The binding site on this target, a MADF domain-containing protein from butterflies (Papilionoidea), poses a mixed chemical problem. Aromatic rings sit among lysines and arginines, spread over helices and loops, so a binder has to cover greasy surface while accommodating positive charge. Our starting point is a 90-residue minibinder. Every structure and every effect on binding here is a computational prediction, with nothing measured.

Target sequence: MAKWSEDKTIKFVSEYVVHKCLWNFKNHLYKNKQARHSSYTAIKEAMDIPGLDVNAVITEIKNIRSTYSQEVKKINDSMKSGAGADSIYRPSVKWFDILHDVLRSVNLENRRRVIWYDFFLT

Starting binder: MTETLTAEVRVGGRRYRLSVRVPRRRARRMRRILRRAARYVRAALAAEDLLEFGEALERAVDYLEDLEDEAWDAFWRIMSRRLERVERAQ

Structure prediction before any mutation:
Amino acid sequence: MAKWSEDKTIKFVSEYVVHKCLWNFKNHLYKNKQARHSSYTAIKEAMDIPGLDVNAVITEIKNIRSTYSQEVKKINDSMKSGAGADSIYRPSVKWFDILHDVLRSVNLENRRRVIWYDFFLT
Amino acid sequence: MTETLTAEVRVGGRRYRLSVRVPRRRARRMRRILRRAARYVRAALAAEDLLEFGEALERAVDYLEDLEDEAWDAFWRIMSRRLERVERAQ
């Protein structure tokens, strides 16, 4: 989001990842609309930004997830070039690792798409 | 007073249908939502691994979270069956 500082965006992602029902489709509350709404409200309150409403929180989550997916695609594309480990694309957005850490825990059983990134980061 | 909308997607020779009851005044908006969600629903139903499924499902949920409870439950029954198949294939 162009309006937010980097620190605010990091805070937003940090609050988002606390609410497993908003991203962990294996979480028993993922399909619970009341739990999802409570989570959106909690994120809004934690951000404490004047004028921020639940719809804006939902929109920002969508933007964050879209950007995350684009960054993962860049990583995957950079591996197709046959480049060595030192030339693999590294995301520049500061919140990437925060979100990636929780999403990889959901997706660790799919080792073909994400494990190479985690391997090179260690 | 109410209108029943039907959305359908086809994946791998299978047809999946969702019926959504909405007040007549909301029908145009709901049709647009169902059309926009269809791409992600197809992607979720075609997903071969948990990463693909999760990314597509989250996008579909972004559009479909406003469904009334009956339609939401029906949507989730479809998604849960696909999730089970994806998990077995892992």

At the outset, the binder's second and third helices lie against the target's F25, Y30 and K31, while its acidic side chains pair with the target's K26, K33, R36 and R113.

## Round 1: L50Y, L67T

Applied to the starting binder, L50Y and L67T are predicted to benefit binding. The binder repositions, and helix 2's new tyrosine meets the target's N110 and W116, where leucine lay against F25, K26 and E109. A ring with a polar tip plausibly suits those neighbors. In a binder loop, T67 gives up a backbone hydrogen bond to target K33, while binder E65 gains one. Both mutations carry forward, with the credit undivided.

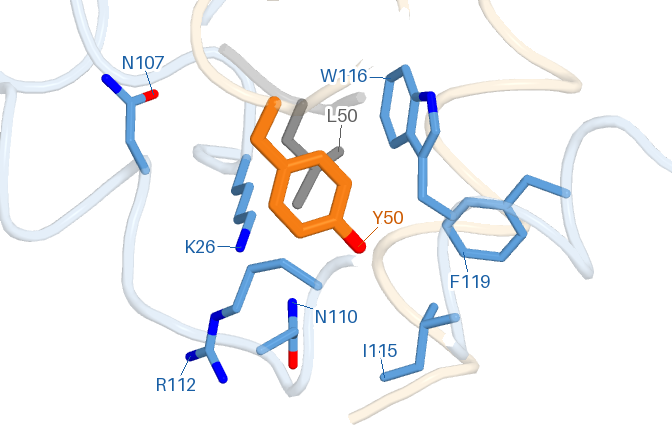
L50Y near the target's N110 and W116, with the old side chain gray, the new one orange and target residues blue. Dashes in these pictures mark polar contacts in a single prediction; the text follows the consensus of the predictions, so the two can differ.

## Round 2: G54S, R85Q

The G54S, R85Q variant is modelled as equivalent to the best design so far. Serine in helix 2 rests against the target's F25, which glycine only grazed, and glutamine in helix 3 reaches target F119. The added contact brings no evident gain, and neither mutation stays.

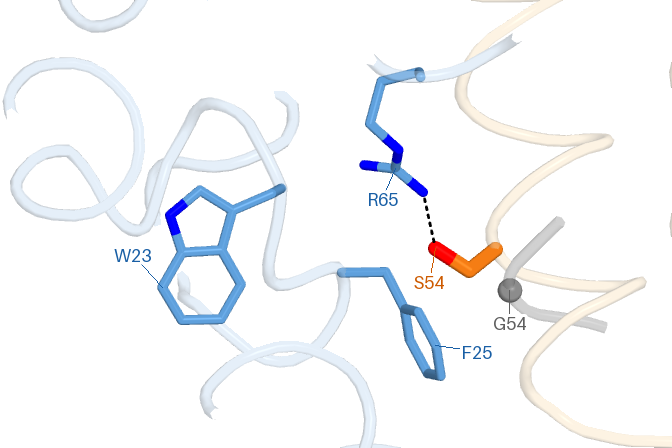
G54S beside the target's W23, F25 and R65.

## Round 3: D49E, A89L

Predicted binding after D49E and A89L is on par with the best design so far. The binder's loop acid remains at the fringe of target W116, while position 89, late in helix 3, swaps target I115 for F119. One hydrophobic contact seems to replace another, and the design stays as it was.

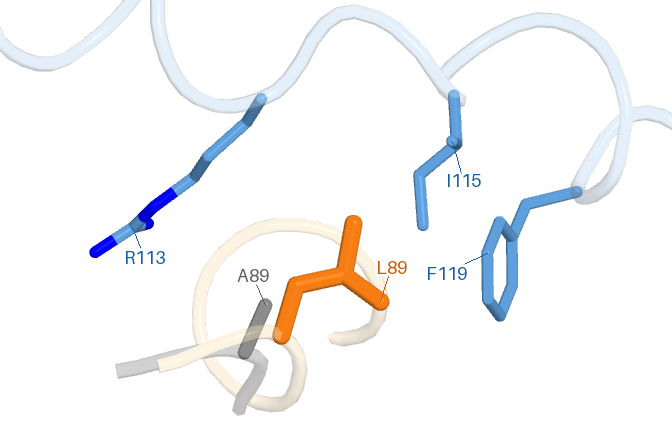
A89L with the target's R113, I115 and F119.

## Round 4: E48V, E65N

With E48V and E65N, the binder is a weaker predicted hit. In helix 2, E65 made a salt bridge to the target's R36 and a hydrogen bond to Y40; the shorter, neutral asparagine keeps only the backbone bond to K33. The binder's loop also loses its backbone bond from position 48 to target W116. Either loss could matter, and the pair is dropped.

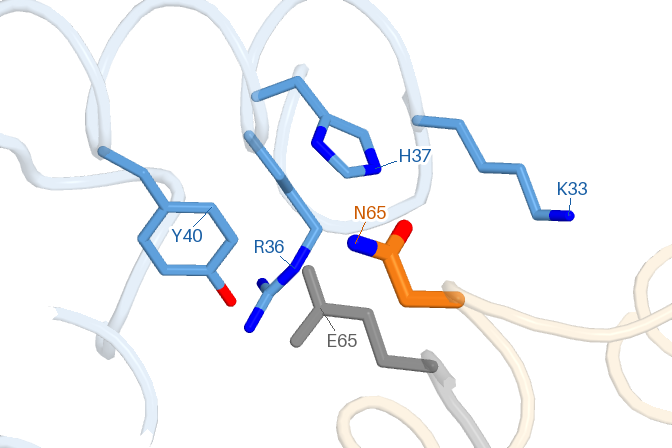
E65N facing the target's K33, R36, H37 and Y40.

## Round 5: G54E, L57I, R85I

For binding, G54E, L57I and R85I are computed to be neutral. Isoleucine 57 covers the target's F25 and Y30 as leucine did, E54 leans on F25, and I85 finds target F119. These additions may offset binder E58's lost hydrogen bond to target Y30. None is kept.

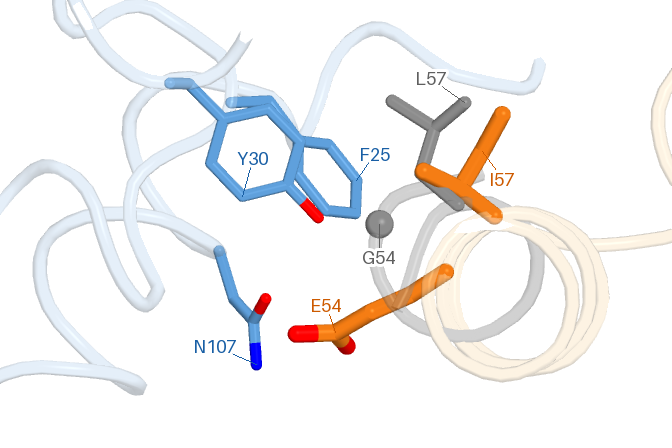
L57I and G54E with the target's F25, Y30 and N107.

## Round 6: L51A, W76M

Together, L51A and W76M are predicted to help binding. Alanine in helix 2 settles against the target's N107, which leucine had been only brushing. Methionine in helix 3 keeps tryptophan's contact with target K31 but leaves Y30, and the binder's L83 and E84 now engage K31 too. Smaller side chains may allow a closer fit. This becomes the best design so far.

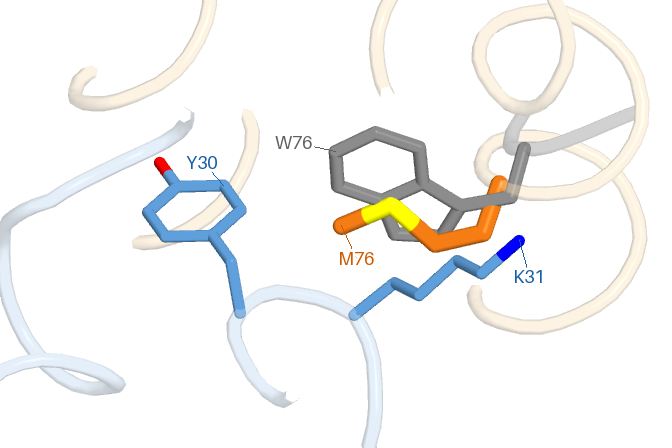
W76M next to the target's Y30 and K31.

## Round 7: E48W, G54V

The E48W, G54V variant is modelled as a severely compromised binder. Tryptophan preserves the loop's backbone bond to target W116, and valine touches target F25, but the binder's Y50 and L83 lose target K26 and K31, respectively. Since serine and glutamate were tolerated at 54, size alone there is an unlikely explanation. Both are discarded.

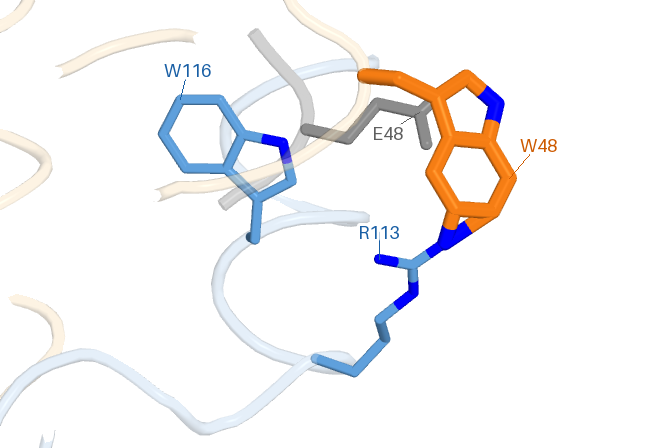
E48W near the target's R113 and W116.

## Round 8: D62F, V86L, R88A

Predicted binding after D62F, V86L and R88A is better than that of the best design so far. In helix 2, phenylalanine lies against the target's K62 without aspartate's backbone hydrogen bond; lysine's long carbon chain can make a good partner for a ring. In helix 3, L86 leaves target F25 and K26, and position 88 stays clear of the interface. As the binder resettles, its M76 reaches target Y30 and its T67 bonds to K33 through the backbone. All three mutations carry forward, though none is tested alone.

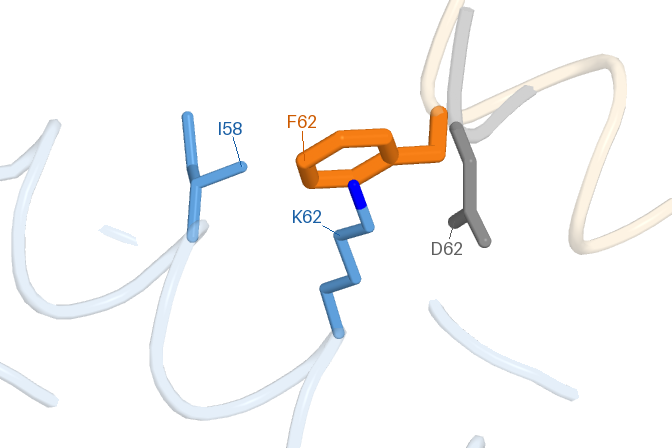
D62F beside the target's I58 and K62.

## Round 9: F53Q, E55Q, L83A

With F53Q, E55Q and L83A, the binder is a far weaker predicted hit. Polar Q53 abandons the target's F25 for L108, and binder L57 also comes off F25 as the binder moves. A83 still touches that ring, and Q55 gains a hydrogen bond to target S66. Uncovering F25 is a likely cost, and the set is dropped.

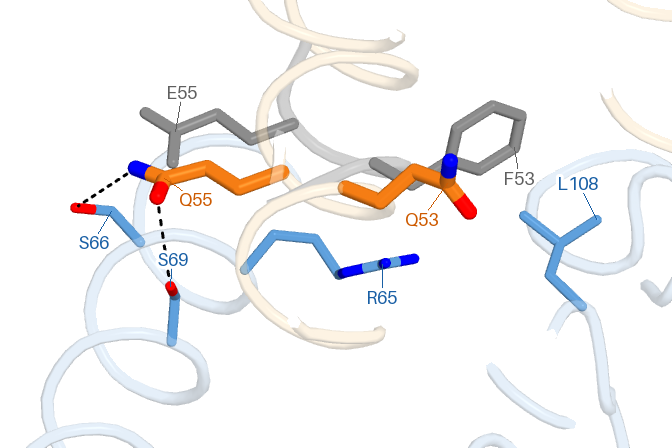
F53Q and E55Q with the target's R65, S66, S69 and L108, the old binder overlaid on the new pose.

## Round 10: T67D, Q90I

For binding, T67D and Q90I are computed to be strongly detrimental. Aspartate retains the loop's backbone bond to target K33, and the binder's last residue has no lasting contact either way. The binder does move, pulling Y50 from target K26 and A51 from N107, but the mutated residues' contacts don't explain why. Neither stays.

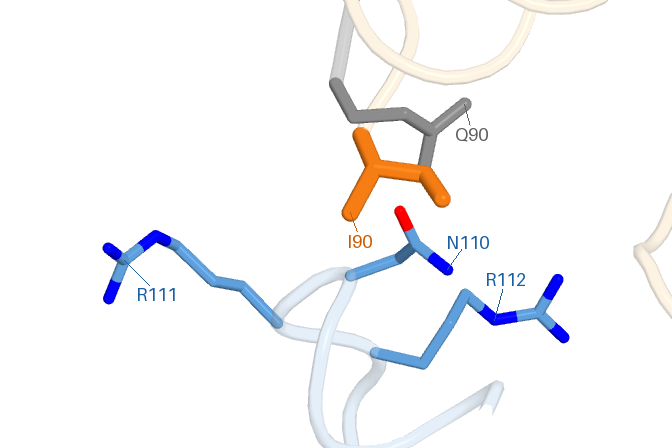
Q90I with the target's N110, R111 and R112.

## Round 11: F53M, L57I, E87K

Applied to the best design so far, F53M, L57I and E87K are predicted to harm binding greatly. Both M53 and I57 lose the target's F25, while K87 in helix 3 meets target Y117 in an altered pose. L57I was tolerated in round 5, so suspicion falls more on the missing ring at 53 or the charge reversal. All are discarded.

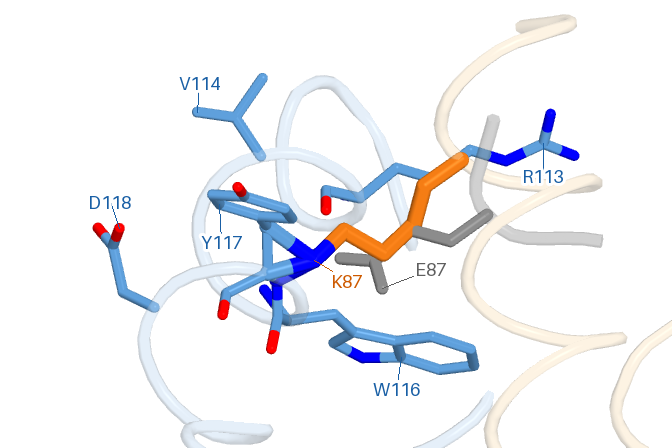
E87K with the target's R113, V114, W116, Y117 and D118.

## Round 12: A51F, E65A

The A51F, E65A variant is modelled as a much poorer binder. Bulky F51 leaves the target's N107 for R65, Y68 and L103 as the binder shifts. Alanine at binder position 65 loses glutamate's whole network with target K33, R36 and Y40. Either could account for the decline, and neither is kept.

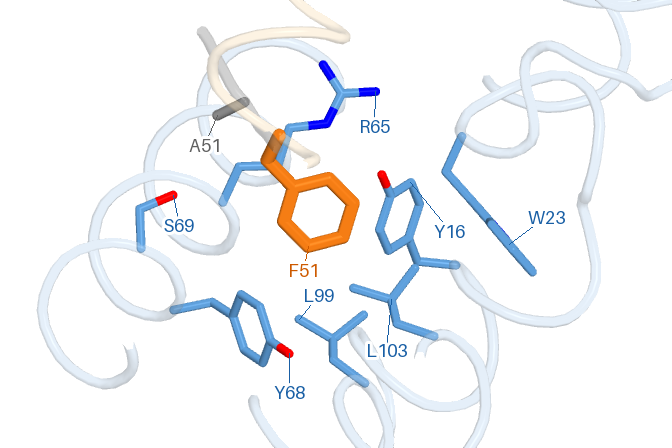
A51F with target residues including R65, Y68 and L103, the old binder overlaid on the new pose.

## Round 13: R59D, E65D

Predicted binding after R59D and E65D is far worse than that of the best design so far. Aspartate 65 keeps the bonds to target K33, R36 and Y40 and adds one to H37, while position 59 loses only a glancing contact with target S69. Yet the binder moves, and its A51 leaves target N107. Perhaps the shorter acid holds its partners at the expense of fit elsewhere. The pair is dropped.

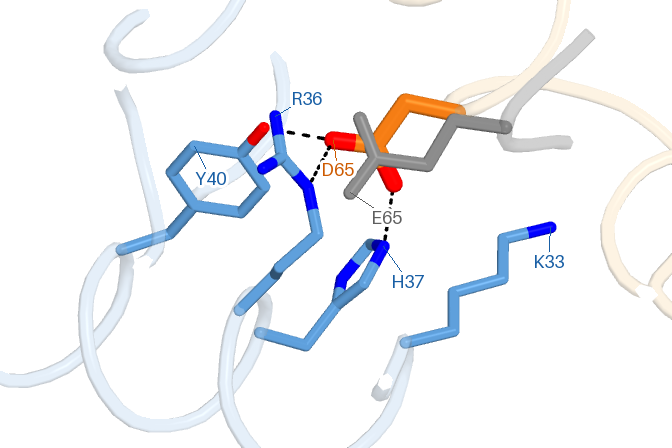
E65D facing the target's K33, R36, H37 and Y40.

## Round 14: E55T, E58W

With E55T and E58W, the binder is a comparable predicted hit. In helix 2, tryptophan trades glutamate's hydrogen bond to target Y30 and salt bridge to target R65 for broad contact with the target's K62, R65 and S66. T55 loses a faint contact with target S69. Packing apparently compensates for polar pairing, but neither mutation is adopted.

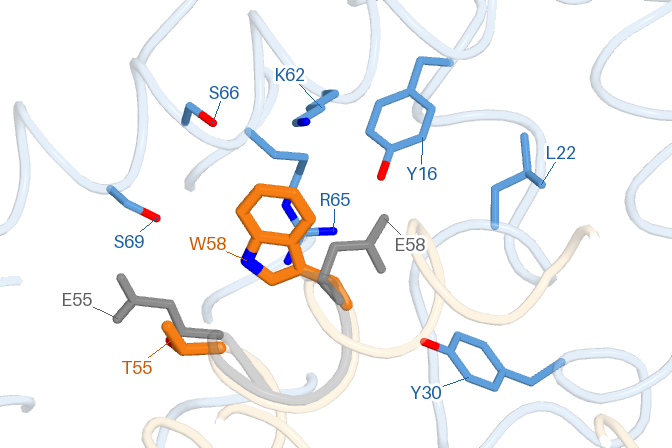
E58W and E55T with target residues including Y30, K62, R65 and S66.

## Round 15: D69Y, L83M

For binding, D69Y and L83M are computed to be very damaging. In helix 3, tyrosine still touches the target's K33 but cannot form aspartate's salt bridge. M83 keeps target F25 and adds K26, while binder A51 loses N107. The missing charge pair is a plausible cause, and both mutations are discarded.

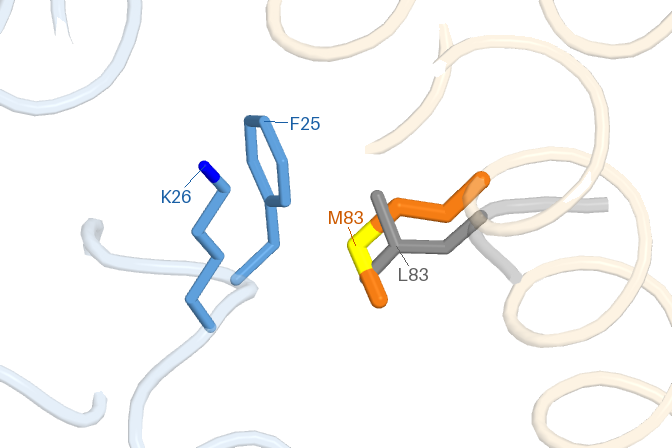
L83M beside the target's F25 and K26.

## Round 16: F62D, M76W

Restoring two starting residues, F62D and M76W, is predicted to be detrimental. D62 still touches the target's K62, and W76 covers target Y30 and K31, though the binder sits differently. The contacts explain little, but the result suggests that at least one of F62 and M76 contributes. Both remain in the design.

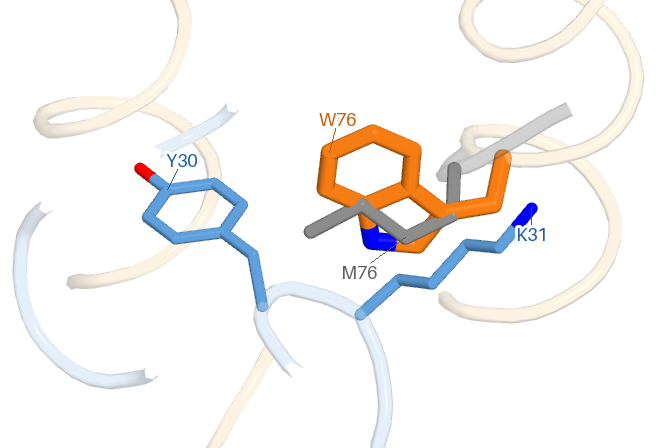
M76W next to the target's Y30 and K31.

## Round 17: L57G, M76T

The L57G, M76T variant is modelled as a badly weakened binder. Glycine leaves the target's F25 and hardly reaches Y30, and threonine keeps target K31 but loses Y30. Stripping hydrophobic cover from these rings is probably costly, and glycine may also loosen helix 2. Neither is kept.

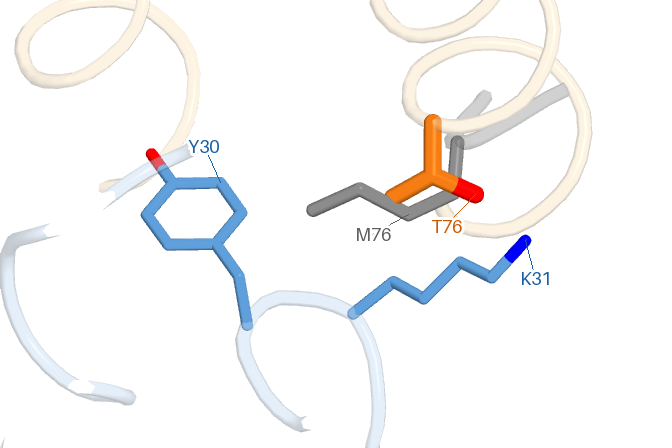
M76T with the target's Y30 and K31.

## Round 18: F62L, Y63K, E68D

Predicted binding after F62L, Y63K and E68D falls far below that of the best design so far. Leucine still meets the target's K62, binder K63 loses tyrosine's slight contact with it, and the loop acid at 68 still only skims target K33. Binder A51 again leaves N107. Losing rings and adding positive charge near a lysine may hurt, and the set is dropped.

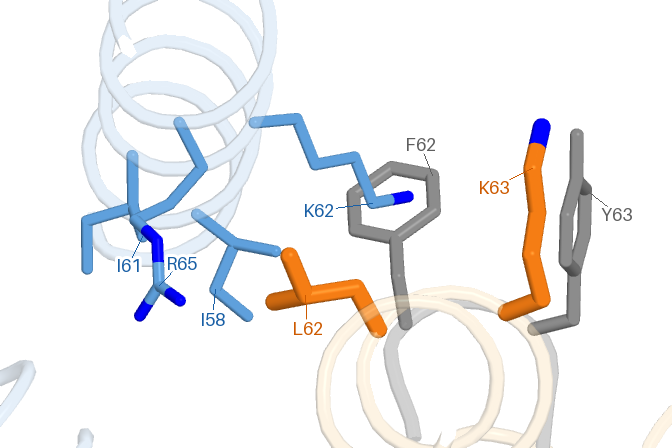
F62L and Y63K with the target's I58, I61, K62 and R65.

## What this target wants

The best design overall comes from round 8 and carries L50Y, L51A, D62F, L67T, W76M, V86L and R88A. It is predicted to bind far better than the start, with a confidently modelled interface.

Final binder: MTETLTAEVRVGGRRYRLSVRVPRRRARRMRRILRRAARYVRAALAAEDYAEFGEALERAVFYLEDTEDEAWDAFMRIMSRRLERLEAAQ

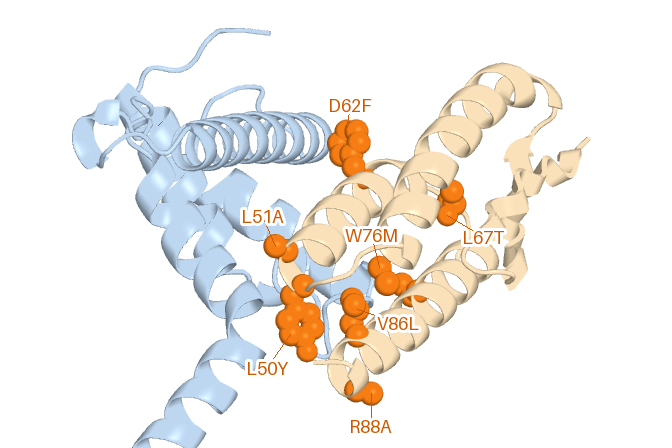
The final complex, with the target pale blue, the binder pale orange and side chains that differ from the start as orange spheres.

Because mutations came in groups, each positional preference is an inference. The predictions favor hydrophobic cover for the target's F25 and Y30, supplied by the binder's F53, L57, V61, M76 and L83. At one end of helix 2, they favor tyrosine at 50 and a small residue at 51, both against target N107, a contact that many of the poorest variants lose.

Around the target's basic residues, the predictions favor binder E65 for R36 and Y40, and binder D69 for K33, with W72 lying against K31, K33 and R36. A positive charge need not always face an acid: phenylalanine at binder position 62 appears to suit target K62, and position 58 accepts glutamate or tryptophan against target R65.

The changes to avoid, by these predictions, are removing the ring at 53, stripping the side chain at 57, shortening or neutralizing E65, and giving up the charge at 69. Extra contacts with the target's F119 bring no predicted gain.